Biochemist: The target is a gammaproteobacterial acyl-ACP thioesterase: MNNYHFPIQVVAADIDEMGHVNNARYVNWMQDAATAHWVNITSAQQRSNYLWVVRRHQIDYLRPALMGDALVCQTWVDNCRGALCTRHYRITRGEELLLRAYSQWCMIGNINKQARPMRIPKDIVALFAKAP

The starting nanobody, numbered sequentially, is: QVQLVESGGGLVQPGGSLRLSCVASGFTSSVYEMNWFRQAPGKEREFVAGVNWNGDKTYYADSVKGRFTVSRDDAKNTVYLQMNSLKPEDTGVYYCKREAFILGGGLWGQGTQVTVSS

Co-folded model of the target and the binder:
Amino acid sequence: MNNYHFPIQVVAADIDEMGHVNNARYVNWMQDAATAHWVNITSAQQRSNYLWVVRRHQIDYLRPALMGDALVCQTWVDNCRGALCTRHYRITRGEELLLRAYSQWCMIGNINKQARPMRIPKDIVALFAKAP
Amino acid sequence: QVQLVESGGGLVQPGGSLRLSCVASGFTSSVYEMNWFRQAPGKEREFVAGVNWNGDKTYYADSVKGRFTVSRDDAKNTVYLQMNSLKPEDTGVYYCKREAFILGGGLWGQGTQVTVSS
């Protein structure tokens, strides 16, 4: 599996009035990690052809992130079937697991300005499966 | 709330230079690519130059290679387009765009006019 590690620095803007990282902020970090991974493994030409729509997030909030934390989001993709795939996430602080999640993503064709679900091409599936 | 604002356009003689700025505000993420496009009157918007999210790759249309340089300064949330050796055919409205990963996630700025004439 192609595993990507995305660094995250928790800042004051991430903290809500309850003194914890806002739960919606974790979803933003998950999307940032997904975007960074996609850009890292693909070419600009490939990216011009494809967009994504999320269908589902399932998120286990295990421990809160705190102001000033340095976190890492590990992410990878498997189970590509038709237009759909599963993206996995683990957010850690050192060895401590803070969040475990997965998302179901649908690939959208961006060719000729028509946005339709499309089968994930074999070359893209291979990029997700390739060990770094 | 989220917006891209271009500046630095103007009137310049052929052979001259301009530096355009695109300031991003209201975004919670910086991991998107930033691209410059331009549109001459009566024509479709065309790609000019782009830079990826961490700044390590740049892309140029053939018509501007060697003359234009794109860069970004993440501390200022700004992307620049340095335009040298300007030609009349470079005239148009220049737009910055944040490219999408997710369908519907892209955003255009309002544009800045560049006019190259004697």

Where does it sit?

Structural biologist: On the target's helical stretch from Arg25 to Val39 and neighboring strands bearing Phe6, Trp52 and Trp105. Every structure and effect here is computed, with no experimental confirmation.

Biochemist: Would V31I/F101L outcompete the starting baseline?

Structural biologist: No, it plausibly loses badly, with no reliable pose predicted. Originally, Val31 in CDR1 meets target Phe6, Asp32 and Thr35, while Phe101 in CDR3 nestles against target Ala34, Thr35, Trp38, Trp52 and Trp105. Either substitution could spoil the fit.

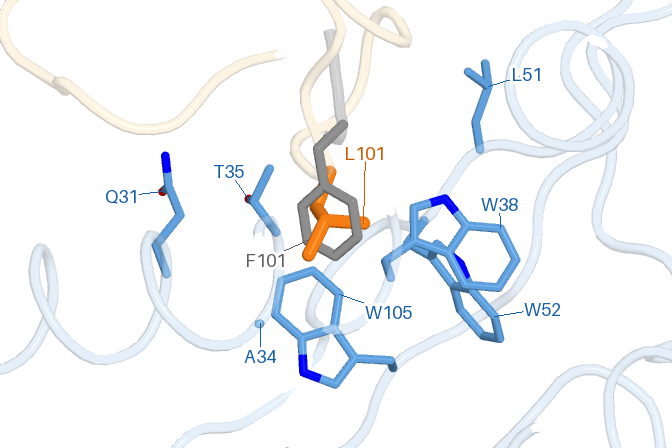
F101L beside target Trp38, Trp52 and Trp105, with the old side chain gray, the new orange and the target blue. In every panel, a dashed line is a polar contact in that particular model; a bond that most other predictions lack is treated as absent in the text.

Biochemist: Tell me whether V31R/I102H gains or loses affinity.

Structural biologist: It loses heavily in the prediction and finds no convincing placement. Val31 and Ile102, which lies against target Gln31 and Trp105, both become larger and more polar, perhaps too much to bury.

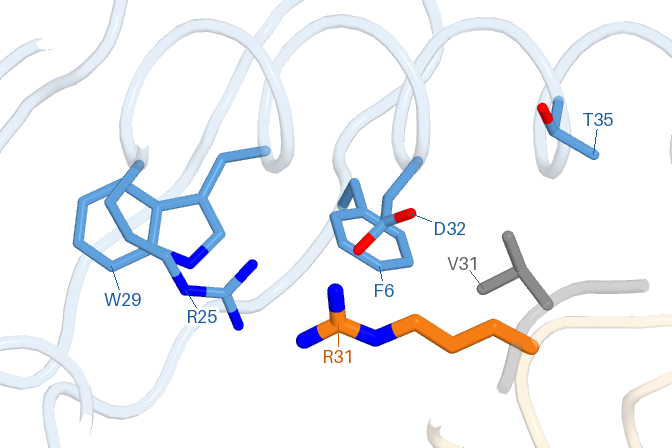
V31R laid onto the earlier pose, near target Phe6, Asp32 and Thr35.

Biochemist: How does E33D/I102T stack up against the baseline?

Structural biologist: Far ahead in predicted binding, so it becomes the baseline. Asp33 lacks Glu33's salt bridge to target Arg47, and the smaller Thr102 trades target Gln31 for Trp52 while keeping Trp105. The pose shifts: Gly26's backbone hydrogen-bonds to target Arg25, and Thr28 engages target Phe6 and Asp32, as Ser29 releases Asp32. This reseating of CDR1 may explain the gain.

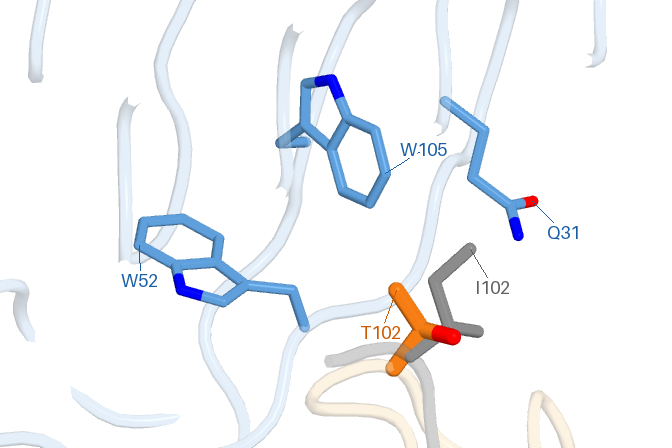
I102T with target Gln31, Trp52 and Trp105.

Biochemist: Does F27G/A100L outperform that baseline?

Structural biologist: No, it is predicted to underperform severely, without a dependable pose. Phe27 only grazes target Arg25 and Asp32, and Ala100 target Leu51. Glycine might loosen CDR1, or leucine crowd CDR3.

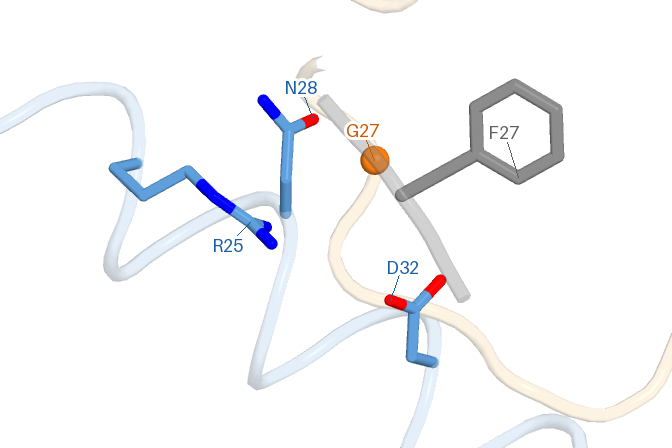
F27G laid onto the earlier pose, near target Arg25, Asn28 and Asp32.

Biochemist: Does W53S/A100S still hold onto the target as well?

Structural biologist: Yes, and better by prediction, making it the baseline. In CDR2, Trp53 covered target Val39 and Asn40; serine keeps only Val39. Ser100 still brushes target Leu51, and binder Tyr32 gains packing on target Asp32. Shedding bulk may let CDR1 settle.

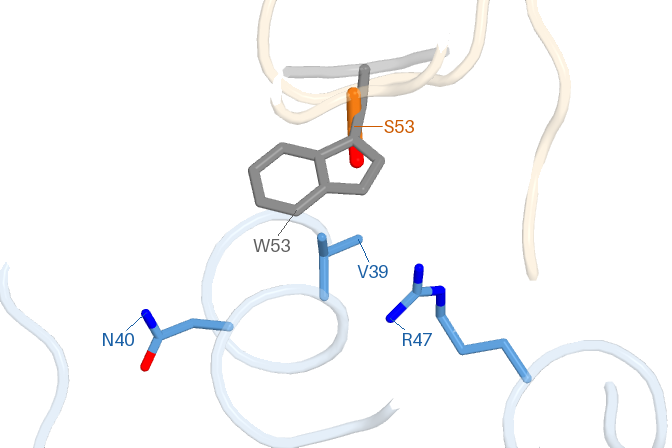
W53S with target Val39, Asn40 and Arg47.

Biochemist: Relative to the baseline, is Y32W/F101Y tighter or looser?

Structural biologist: Much looser, as modelled. Trp32 preserves Tyr32's hydrogen bond to target Asp32, and Tyr101 adds one to target Arg47. But Thr28 leaves target Phe6 and Thr102 leaves target Trp105, suggesting that the larger side chains displace their neighbors.

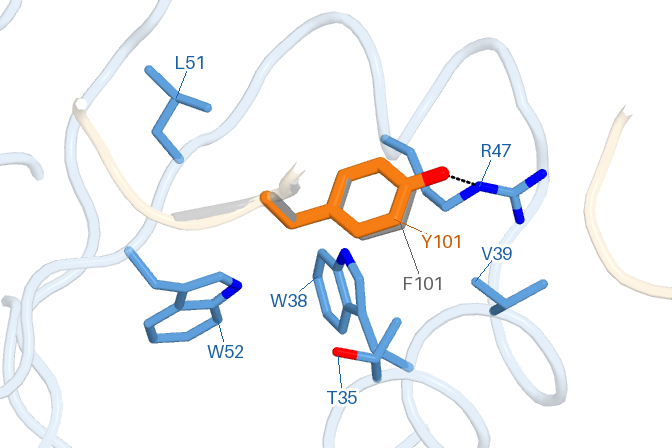
F101Y with target Thr35, Trp38, Val39 and Arg47.

Biochemist: Would Y32M/L103Y outcompete the baseline?

Structural biologist: No, it would plausibly lose by far. Tyr103 keeps Leu103's backbone bond to target Trp52 and extends to target Ile108 and Ala115. Met32, however, drops the hydrogen bond to target Asp32, and Thr28 loses its hold too, probably outweighing the added packing.

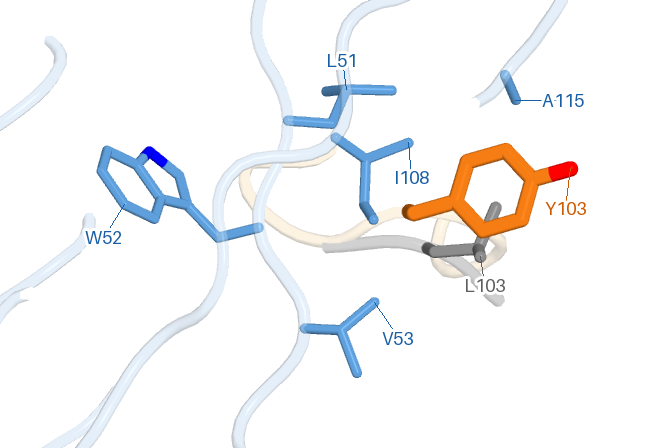
L103Y with target Leu51, Val53, Ile108 and Ala115.

Biochemist: Tell me whether D33E/G106E gains or loses affinity.

Structural biologist: It gains predicted affinity and becomes the baseline. Neither the restored Glu33 nor Glu106 in CDR3 touches the target steadily, nor did the residues they replace, so contacts don't explain this.

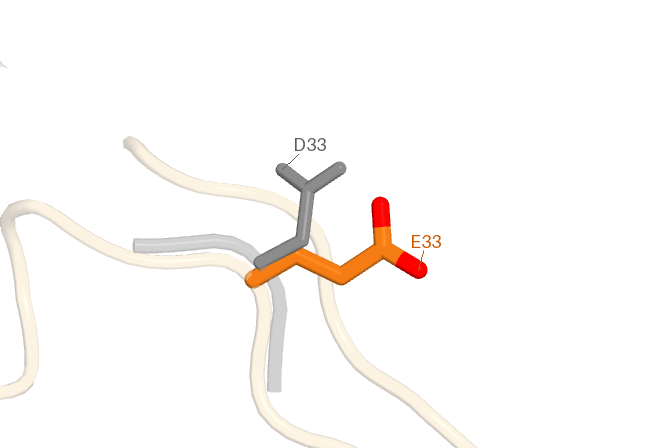
D33E, with no target residue close enough to draw.

Biochemist: How does Y32R/R98K stack up?

Structural biologist: Far behind, computationally. Arg32 abandons target Asp32 and Thr35 for the backbone of target Pro7, and Lys98 loses Arg98's faint touch on target Gln31. The pose shifts, breaking the Gly26 and Thr28 backbone bonds. Opposite charge alone apparently cannot secure target Asp32.

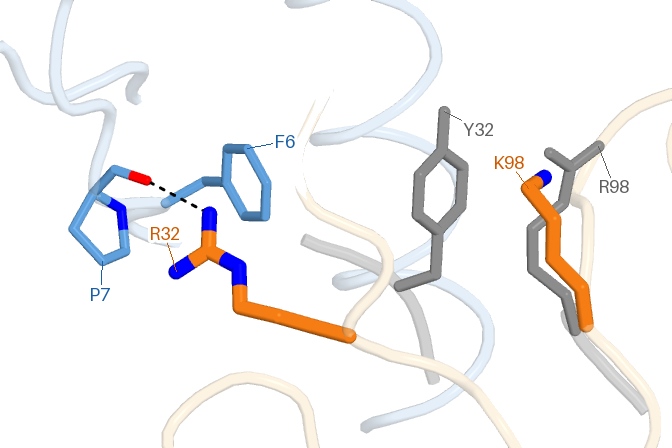
Y32R/R98K near target Phe6 and Pro7, with the old binder laid onto the new pose.

Biochemist: Does S100F/F101V outperform the baseline?

Structural biologist: No, its predicted binding is far weaker. Phe100 gains packing on target Leu51, but Val101, though still backbone-bonded, packs only against target Thr35. Valine seems too short to reach the tryptophans.

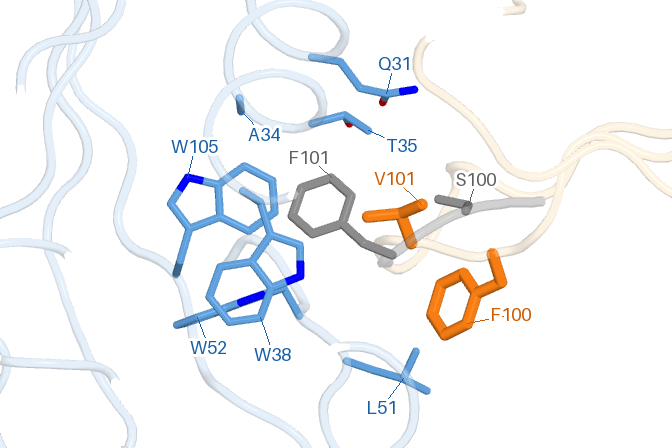
S100F/F101V with target Thr35, Trp38, Leu51, Trp52 and Trp105.

Biochemist: Does F101L/L103V hold on as well as the baseline?

Structural biologist: No, it is expected to hold less well. Leu101 reaches the target's tryptophans but misses its Ala34, while Val103 exchanges target Ala115 for Ile108. The backbone bonds survive, so poorer filling is a likely cause.

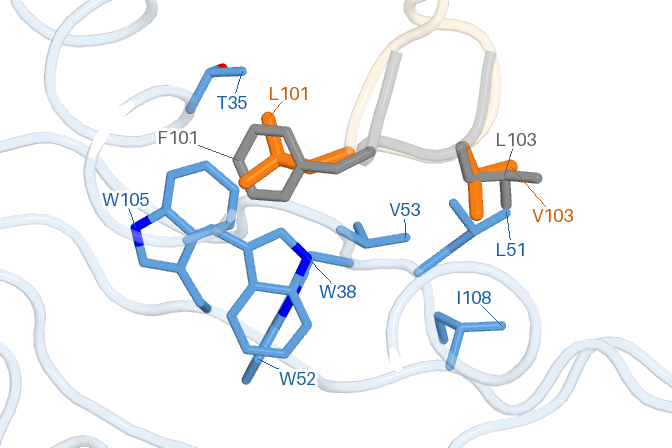
F101L/L103V with target Trp38, Leu51, Trp52, Val53 and Ile108.

Biochemist: Is G26D/F101V tighter or looser than the baseline?

Structural biologist: Much looser by prediction, with no trustworthy pose. Aspartate could complement target Arg25, but may disturb the backbone that bonds to it, while valine again removes the ring at binder position 101.

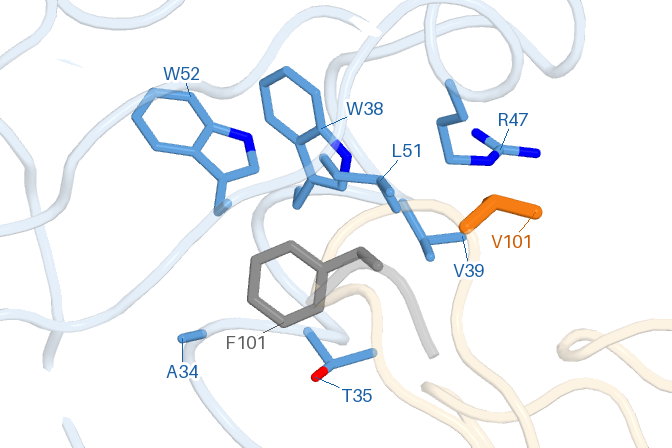
F101V laid onto the earlier pose, near target Thr35, Trp38 and Trp52.

Biochemist: Would F27N/S53L outcompete the baseline?

Structural biologist: No, a heavy loss is predicted. Leu53 meets target Val39 as serine did, and Asn27 skims target Gln9 and Arg25. Gly26 and Thr28 lose their backbone bonds to the target, so Phe27 may brace that loop.

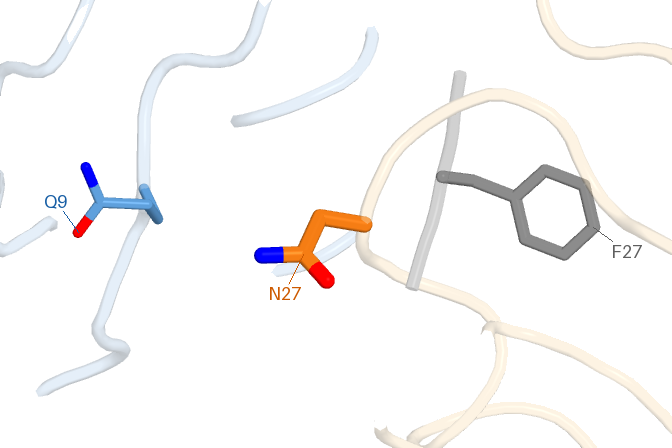
F27N near target Gln9, with the old binder laid onto the new pose.

Biochemist: Tell me whether F101L/L103Y gains or loses affinity.

Structural biologist: It loses predicted affinity. Leu101 again misses target Ala34, and Tyr103 gives up target Val53. A ring at binder position 103 apparently doesn't compensate for removing one at 101.

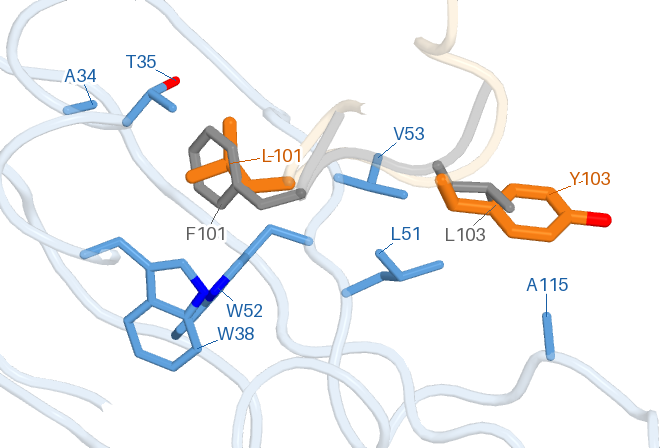
F101L/L103Y with target Ala34, Trp38, Leu51, Val53 and Ala115.

Biochemist: How does F27L/S53P stack up?

Structural biologist: Far behind in the model. Pro53 retains target Val39, and Leu27 packs against target Ala13 and Arg25, yet the Gly26 and Thr28 backbone bonds disappear again. Loop shape seems to matter more than extra contact.

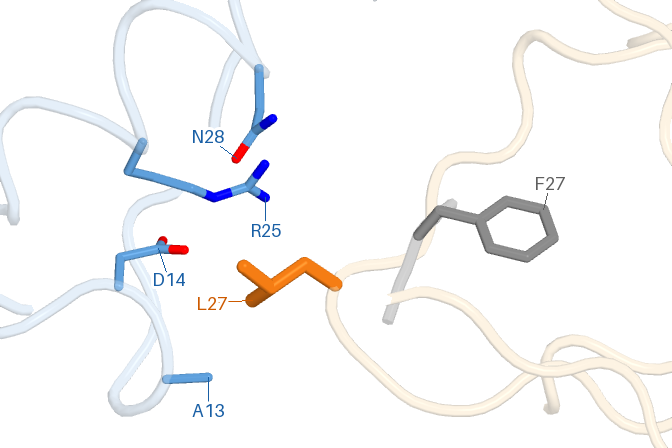
F27L near target Ala13 and Arg25, with the old binder laid onto the new pose.

Biochemist: Does G26T/F101I outperform the baseline?

Structural biologist: No, it is predicted to underperform. Thr26 lets go of target Arg25, Thr28 loses its backbone bond to target Asp32, and Ile101 keeps the tryptophans but not target Ala34. Either loop could be responsible.

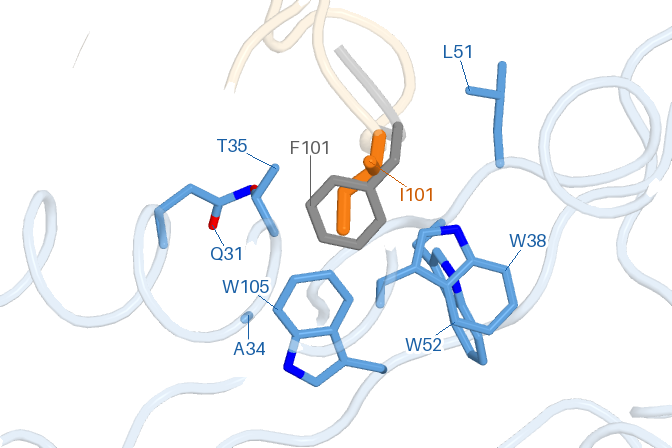
F101I with target Ala34, Trp38, Trp52 and Trp105.

Biochemist: Does Y32L/S53Y hold on as well as the baseline?

Structural biologist: No, its modelled hold is far weaker. Leu32 keeps target Thr35 but loses Asp32, and Tyr53 leaves target Val39, only grazing Tyr4. The pose shifts and the CDR1 backbone bonds break, perhaps through crowding or the lost Tyr32 bond.

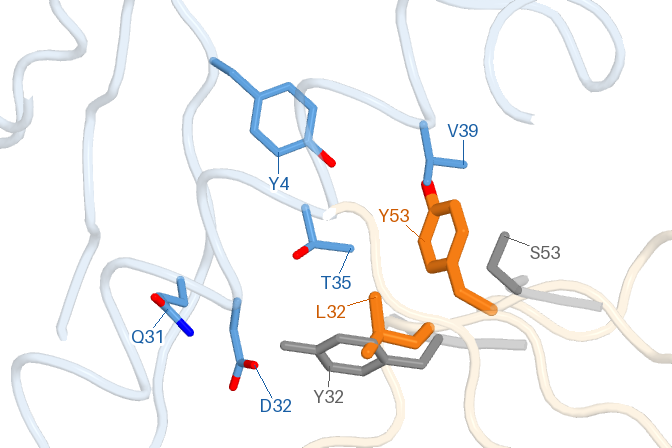
Y32L/S53Y with target Tyr4, Asp32, Thr35 and Val39.

Biochemist: Is Y32F/L103F tighter or looser than the baseline?

Structural biologist: Much looser, the prediction says. Phe103 keeps all of leucine's partners, whereas Phe32 retains target Thr35 but loses Asp32. That points toward the missing hydroxyl, though the substitutions aren't separated.

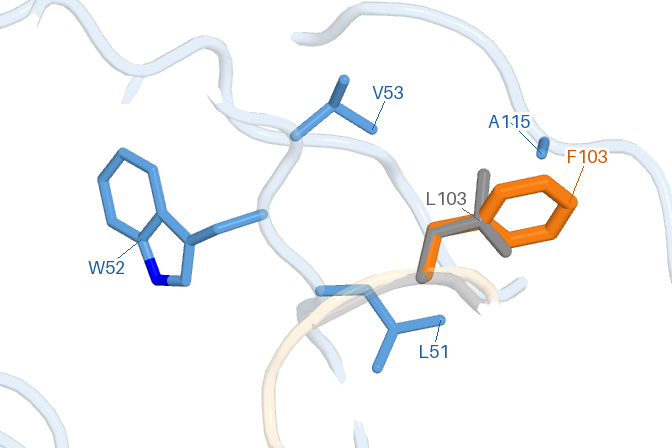
L103F with target Leu51, Trp52, Val53 and Ala115.

Biochemist: Which design comes out best?

Structural biologist: The one carrying W53S/A100S/I102T/G106E, predicted to bind far better than the start: QVQLVESGGGLVQPGGSLRLSCVASGFTSSVYEMNWFRQAPGKEREFVAGVNSNGDKTYYADSVKGRFTVSRDDAKNTVYLQMNSLKPEDTGVYYCKRESFTLGGELWGQGTQVTVSS

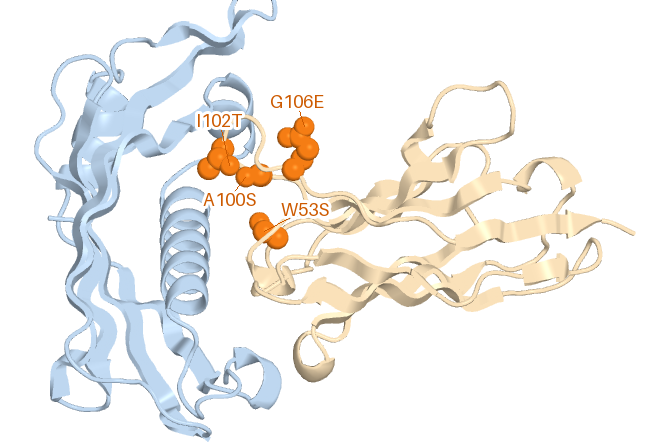
The final complex, target pale blue and binder pale orange, with side chains that differ from the start as orange spheres.

Biochemist: So what does this target want?

Structural biologist: Substitutions came in pairs, so individual preferences are inferences. In CDR3, the predictions favor Phe101 filling the pocket around target Ala34, Trp38, Trp52 and Trp105, a small Thr102, and Leu103 against target Leu51, Val53 and Ala115. Both Phe101 and Leu103 bond to the backbone of target Trp52.

In CDR1, they favor Gly26 at target Arg25, Thr28 and Tyr32 hydrogen-bonding to target Asp32, a compact Val31 against target Phe6, and Phe27 left in place. Serine suits binder positions 53 and 100, and glutamates at 33 and 106 are favored together for unclear reasons. They disfavor replacing Tyr32 or Phe101, adding bulk at 53 or 100, and gaining contacts at the expense of CDR1's backbone hydrogen bonds.